# Mutating a nanobody against a stress-response A/B barrel protein

The target was a stress-response A/B barrel domain-containing protein from Tremellomycetes.

Target sequence: MGKIIHIVLWKLKGNHEVAKEAISALYKVPGAESMKLGPPLIDARAKGFNWGLYSVFSSSEALQKYAVSEEHVKVVENNVKPNIEDILAYDFELDA

Starting nanobody, numbered sequentially along the chain: EVQLVESGGGLVQAGGSLRLSCVASGIDVSQSLLAWYRQPPGNERDWVATIFREEANYADSVKGRFTVSRDNAKNTLYLQMNSLEPEDTATYYCWDDVDLIWGQGTLVTVSS

Here is the predicted structure of the unmutated complex.
Amino acid sequence: MGKIIHIVLWKLKGNHEVAKEAISALYKVPGAESMKLGPPLIDARAKGFNWGLYSVFSSSEALQKYAVSEEHVKVVENNVKPNIEDILAYDFELDA
Amino acid sequence: EVQLVESGGGLVQAGGSLRLSCVASGIDVSQSLLAWYRQPPGNERDWVATIFREEANYADSVKGRFTVSRDNAKNTLYLQMNSLEPEDTATYYCWDDVDLIWGQGTLVTVSS
């Protein structure tokens, strides 16, 4: 079982600077080996998604614990969901 | 559109059993990370159990008493609750990791 790459793309709604700041609360949620937020390099290819997450977890179990953790659920409810109109998640095993 | 609909709650005496159902539409339960949460009256939601593929995990407070499972043909998630205690009284929710969707909940009341 290899590491898990966890990719999430969002379509932000409302004031984008406010949305990005709110979503940055994800950096405070423990569990990932690394986590980076950023914009698309080329908007035209992004299909309207305008903010993205790249993160790495040591295993599928680590990702599951992160996903259901109280810290993650609170940030999703309070900081992520109010600021997005769409989400695309794409996870895969590194070296699978 | 993803929807999750819980059912099976009710009033049960301590020591009794209930089975909750969560019927999903818009997602494939066999390919999803799904979870049960519960919200005791006046309190925050607490994680109860998770199922992903063949792996199930449980909160310490319910281990050995609760079993999560699914029926892929019916696209339904189950929570079998045995040896119920009054502290298990709560509204039970299923939750989907992909679309971050909660069901409307089903109330379980355990009387002494």

All structures and binding effects here were computed, and none was measured in an experiment.

## Design 1: Phe52 to Val, Leu100 to Ser

The binder's Phe52, in CDR2, rested against target Gln64. Its Leu100, in CDR3, lay against target Val76 and Lys81, with a backbone hydrogen bond to the latter. Binding was evaluated for the double mutation, which was predicted to help.

Val52 still touched Gln64, while Ser100 kept the backbone bond and added a hydrogen bond to Glu77. Binder Trp95 gained contact with target Val73, although binder Leu33 loosened its hold on Gln64. A hydroxyl may suit Glu77 better than leucine did, but the mutations were not separated. This became the parent sequence.

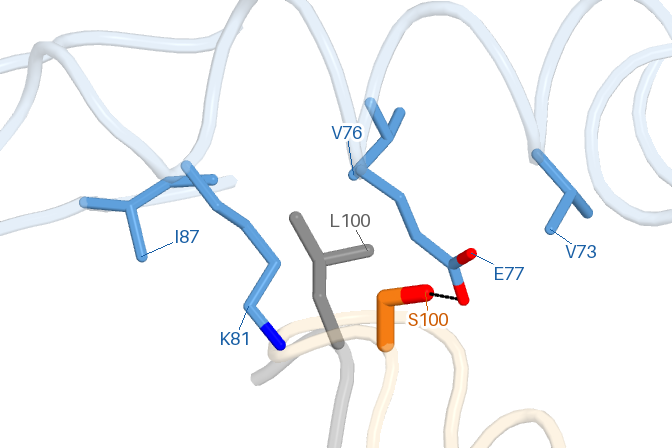
Leu100 to Ser near target Glu77 and Lys81, with the old side chain gray, the new one orange and target residues blue. In every panel, a dashed line is a polar contact in that particular model; the text goes by what most predictions agree on, which may be fewer bonds.

## Design 2: Ala35 to Gly

Binder Ala35, in CDR1, only grazed target Val68. Changing it to Gly weakened predicted binding.

The nanobody could not be placed reliably. So light a contact hardly explains this, though glycine may have loosened the binder's own fold.

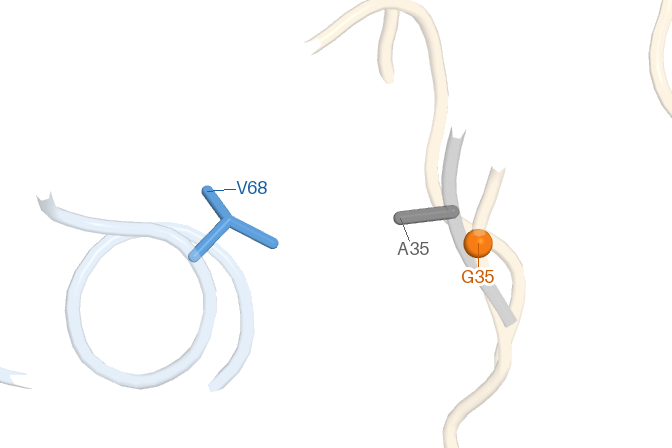
Ala35 to Gly beside target Val68.

## Design 3: Leu33 to Tyr, Asp99 to Leu

Binder Leu33, in CDR1, brushed target Gln64 and Ala67, and Asp99, in CDR3, made a backbone hydrogen bond to target Lys81. Compared with the parent sequence, the pair produced much looser predicted binding.

No dependable complex emerged, leaving the cause unclear.

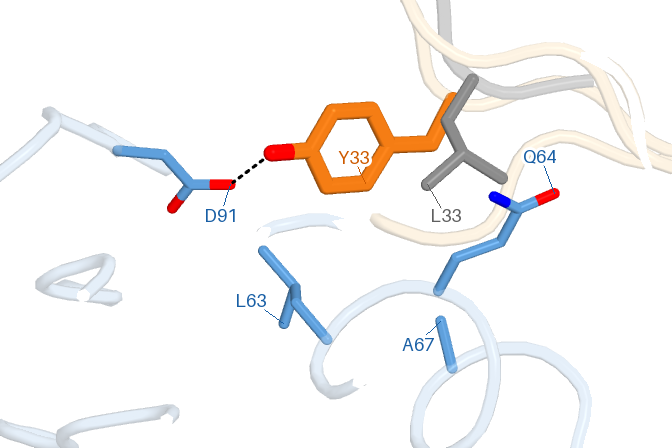
Leu33 to Tyr near target Gln64 and Ala67.

## Design 4: Ala35 to Thr, Val98 to Leu

Binder Ala35 lightly touched target Val68, as did CDR3's Val98 with target Ile87. When evaluated together, these mutations hurt predicted binding badly.

The binding position was uncertain. Both side chains grew, so crowding was possible, but neither could be singled out.

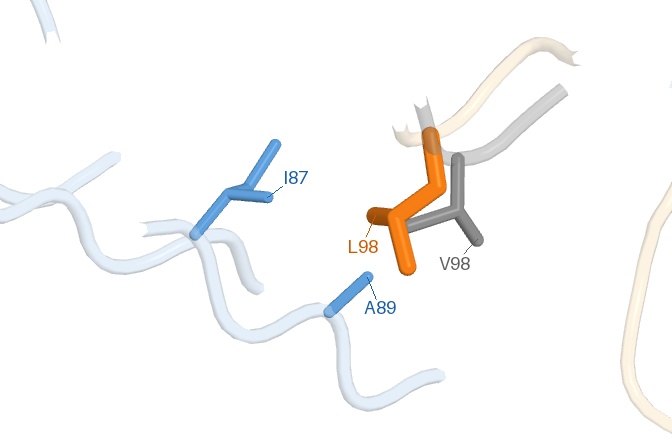
Val98 to Leu beside target Ile87 and Ala89.

## Design 5: Asn57 to Phe

Binder Asn57, in CDR2, hydrogen-bonded to target Gln64. Replacing it with Phe strengthened predicted binding.

The ring lay against Glu61 and Gln64 on a target helix. Binder Thr50 now hydrogen-bonded to Gln64, while Val52 and Glu55 lost their contacts with it. Both target residues have carbon stems beneath their polar tips, which the ring probably covered while Thr50 satisfied the amide. Phe57 joined the parent sequence.

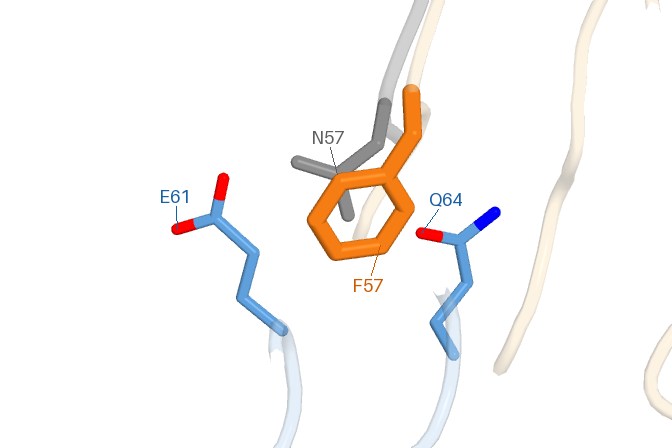
Asn57 to Phe beside target Glu61 and Gln64.

## Design 6: Trp95 to Met

Binder Trp95, in CDR3, pressed against target Val73. Met in its place produced far looser predicted binding than the parent sequence.

No trustworthy arrangement was found. Methionine is also hydrophobic, so the broad, rigid shape of tryptophan probably mattered.

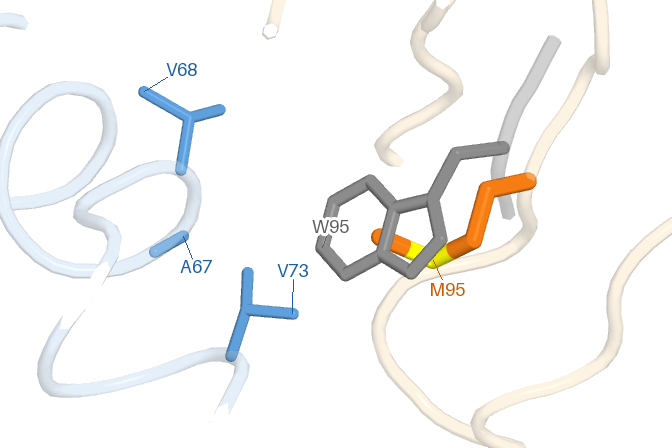
Trp95 to Met near target Ala67, Val68 and Val73.

## Design 7: Asp99 to Tyr

Binder Asp99 reached target Lys81 through a backbone hydrogen bond. Binding was evaluated for Tyr here, which was predicted to help.

Tyr99 settled against Ile87 on a target strand. Covering that nonpolar side chain with a ring apparently offered more than the earlier bond. The mutation was carried forward.

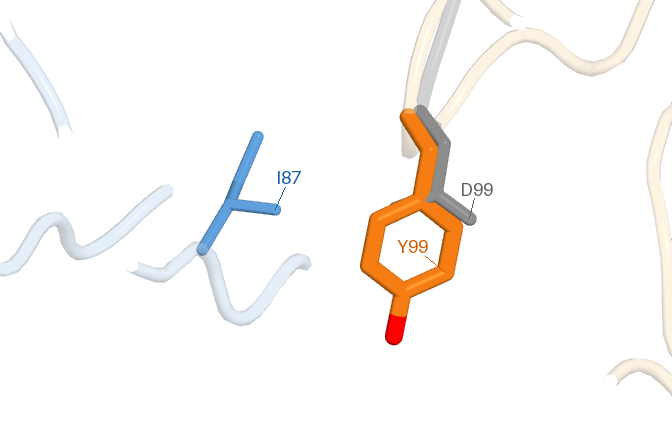
Asp99 to Tyr beside target Ile87.

## Design 8: Leu33 to Phe, Asp97 to Asn, Val98 to Leu

Binder Leu33 skimmed target Ala67, Asp97 in CDR3 had no lasting target contact, and Val98 brushed target Ile87 and Ala89. Together, the mutations strengthened predicted binding.

Phe33 spread across Gln64, Ala67 and Val68, Asn97 lightly touched Ala67 and His72, and Leu98 sat firmly against Ile87. Fuller hydrophobic contact was a plausible reason, though no mutation could claim it alone. Leu98's presence here also suggested that Design 4 suffered from Thr35 or from its different background. All three entered the parent sequence.

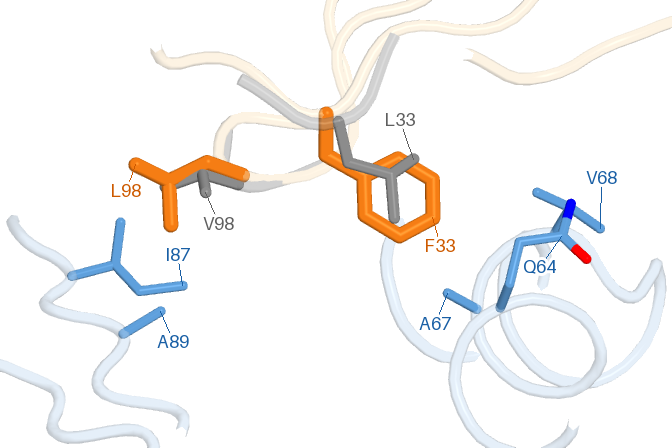
Leu33 to Phe and Val98 to Leu, with target Gln64, Ala67, Val68 and Ile87.

## Design 9: Asn97 to Thr

Binder Asn97 made glancing contact with target Ala67 and His72. Relative to the parent sequence, Thr produced looser predicted binding.

Thr97 brushed only Ala67, and binder Phe33 lost contact with Val68. Threonine branches close to the backbone and may have nudged the loop and nearby ring.

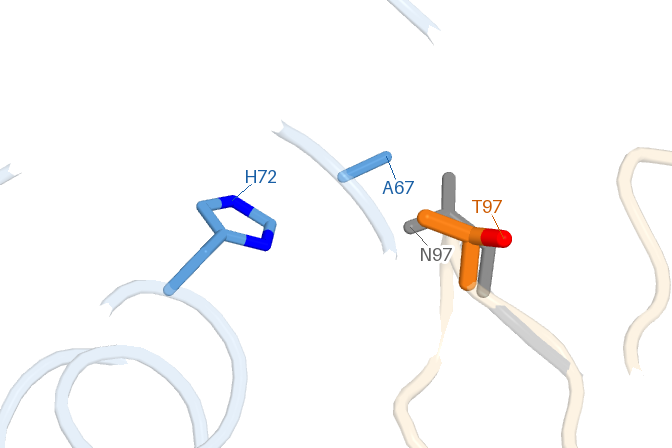
Asn97 to Thr near target Ala67 and His72.

## Design 10: Phe33 to Arg, Phe57 to Tyr

Binder Phe33 covered target Gln64, Ala67 and Val68, while Phe57 lay against target Glu61 and Gln64. In the evaluation, this pair neither clearly helped nor hurt predicted binding.

Arg33 traded the ring's contacts for a hydrogen bond to Gln64, and Tyr57 kept the same partners as Phe. Binder Glu55 lost a hydrogen bond to target Ser60. Gains and losses may have balanced, and the parent sequence stayed unchanged.

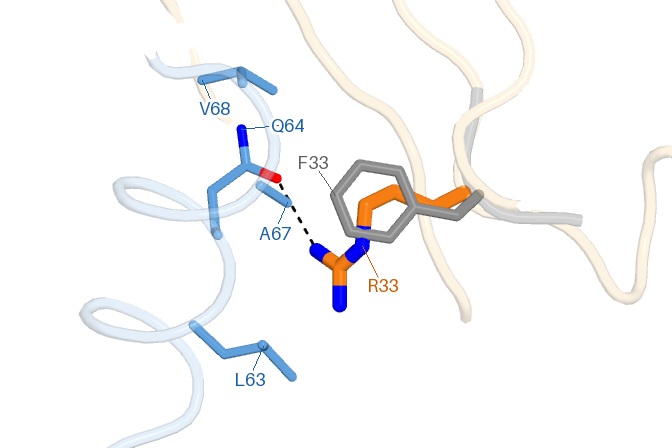
Phe33 to Arg near target Gln64, Ala67 and Val68.

## Design 11: Ser100 to Tyr

Binder Ser100 hydrogen-bonded to target Glu77, and both touched Lys81 and bonded to it through the backbone. Mutating it to Tyr weakened predicted binding.

Tyr100 kept the backbone bond and contacted Val76, Lys81 and Ile87, but lost the bond to Glu77. The extra surface apparently could not repay that loss.

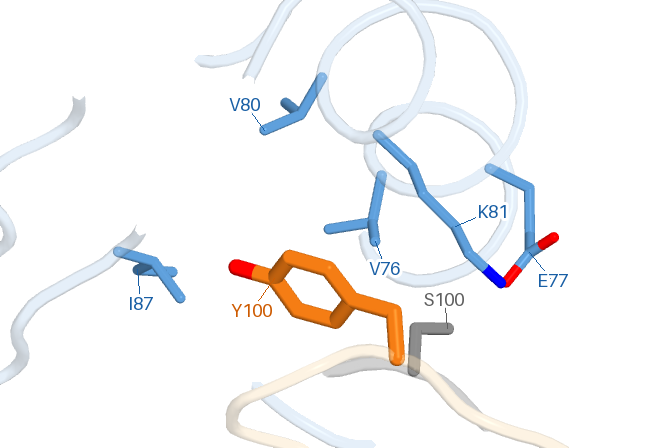
Ser100 to Tyr among target Val76, Glu77, Lys81 and Ile87.

## Design 12: Thr50 to Arg, Tyr99 to Gly

Binder Thr50, in CDR2, touched and hydrogen-bonded to target Gln64, and Tyr99 covered target Ile87. The pair produced much looser predicted binding than the parent sequence.

The complex could not be modelled with confidence. Arginine may have crowded the helix, and glycine removed the ring that met Ile87; either could have been responsible.

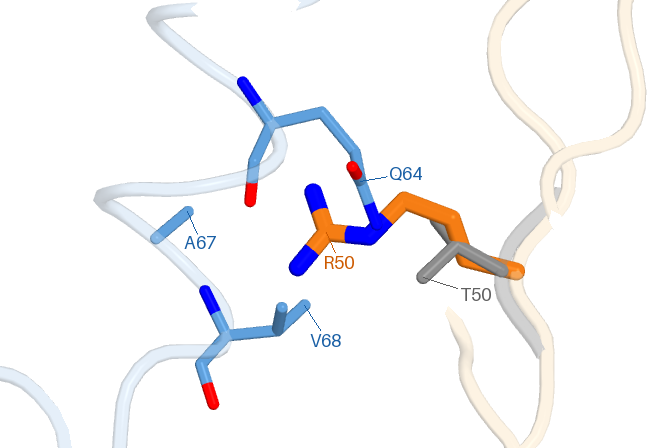
Thr50 to Arg, laid onto the earlier design's pose, near target Gln64, Ala67 and Val68.

## Design 13: Ser100 to Asn

In the parent sequence, binder Ser100 bridged target Glu77 and Lys81. Binding was evaluated for Asn, which was predicted to hurt.

Asn100 touched Val76 and kept the backbone bond to Lys81, and binder Tyr99 gained one too. However, both position 100 and the binder's framework Trp102 lost their hydrogen bonds to Glu77. Polarity alone seemed insufficient; serine's short reach probably suited that carboxylate.

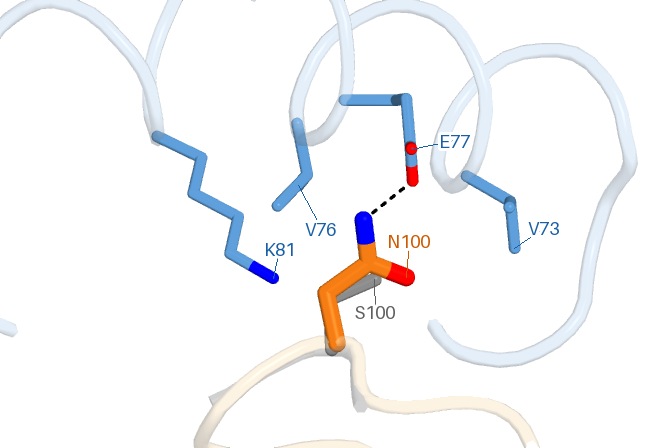
Ser100 to Asn near target Val76, Glu77 and Lys81.

## Design 14: Trp95 to Val

Binder Trp95 still rested on target Val73. Shrinking it to Val greatly weakened predicted binding.

Val95 made no stable target contact, and binder Phe33 slipped off Val68. The large ring probably both reached the target and supported neighboring contacts.

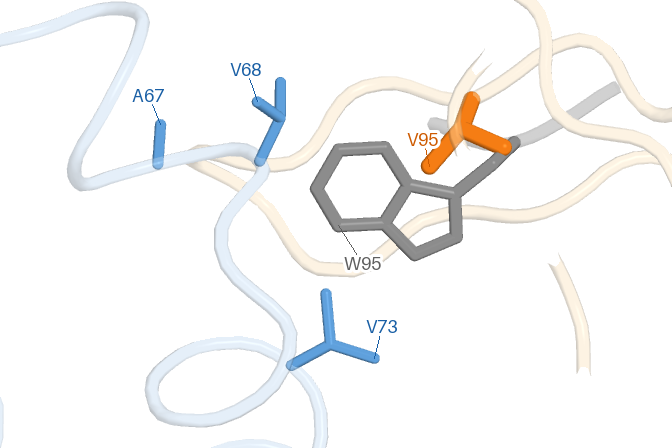
Trp95 to Val near target Ala67, Val68 and Val73.

## Design 15: Thr50 to Leu, Trp95 to Tyr, Ser100 to Arg

These binder residues engaged target Gln64, Val73, and the Glu77 and Lys81 pair, respectively. Against the parent sequence, the triple mutation produced far looser predicted binding.

No reliable placement was obtained. Losing both hydroxyls along with the tryptophan plausibly disrupted several anchors, but their shares could not be separated.

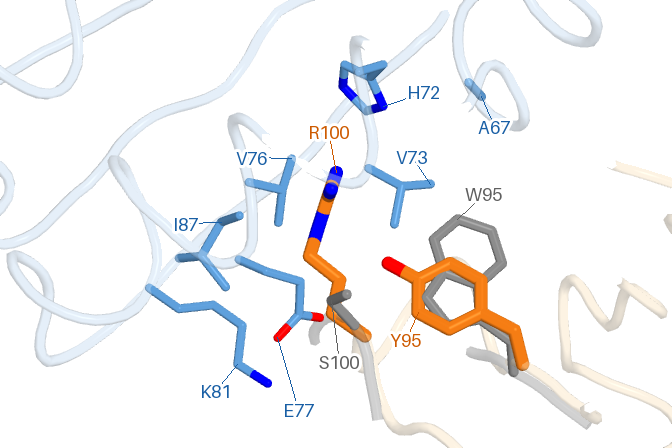
Ser100 to Arg and Trp95 to Tyr, with target Val73, Glu77 and Lys81.

## Design 16: Phe33 to Tyr, Phe57 to Lys

Binder Phe33 lay across target Gln64, Ala67 and Val68, and Phe57 met target Glu61 and Gln64. Evaluated together, the mutations hurt predicted binding severely.

Tyr33 held no consistent contact, and Lys57 touched only Gln64, forming no salt bridge with Glu61. Binder Thr50 lost Gln64, and Glu55 lost its bond to Ser60. Tyr33 also appeared in Design 3, hinting that its hydroxyl fit poorly, but it was never tested alone.

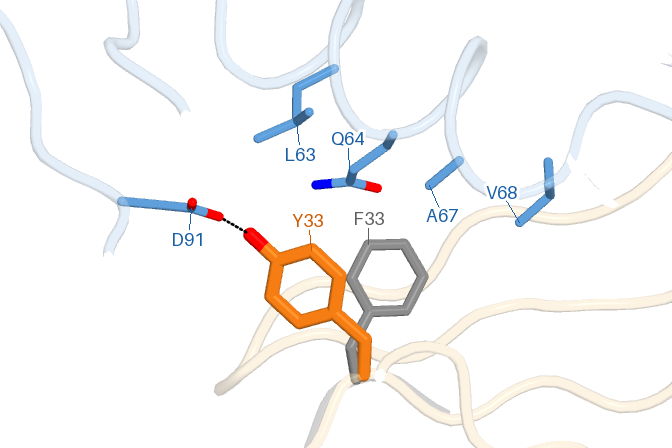
Phe33 to Tyr near target Gln64, Ala67 and Val68.

## What this target wants from a binder

Design 8 was the best overall, with much stronger predicted binding than the start and a confidently modelled interface. It carried Phe33, Val52, Phe57, Asn97, Leu98, Tyr99 and Ser100.

Final sequence: EVQLVESGGGLVQAGGSLRLSCVASGIDVSQSFLAWYRQPPGNERDWVATIVREEAFYADSVKGRFTVSRDNAKNTLYLQMNSLEPEDTATYYCWDNLYSIWGQGTLVTVSS

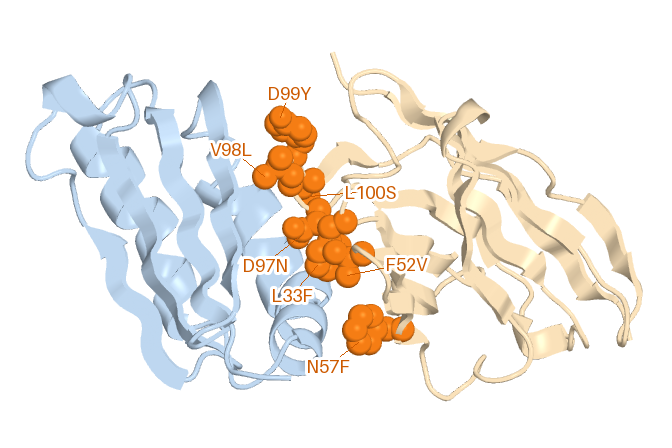
The final complex, with the target pale blue, the binder pale orange and side chains that differ from the start as orange spheres.

Along the target's helices, the predictions favored aromatic binder residues: Phe57 against Glu61 and Gln64, Trp95 against Val73, and, less conclusively, Phe33 across Gln64, Ala67 and Val68. On the strand, target Ile87 suited nonpolar cover from Tyr99 and Leu98.

Small hydroxyl-bearing binder residues served the polar sites, with Ser100 at target Glu77 and Thr50 at Gln64. The binder's framework contributed throughout, with Tyr37 and Trp47 at Val68 and Trp102 at Glu77.

The predictions argued against shrinking the binder's Trp95, enlarging Ser100, or introducing Gly35 or Thr97. Tyr33, Thr35, Lys57 and bulkier residues at position 50 also deserved caution, though they appeared only in combinations. Above all, the predictions favored adding nonpolar contact while preserving the hydrogen bonds to target Glu77.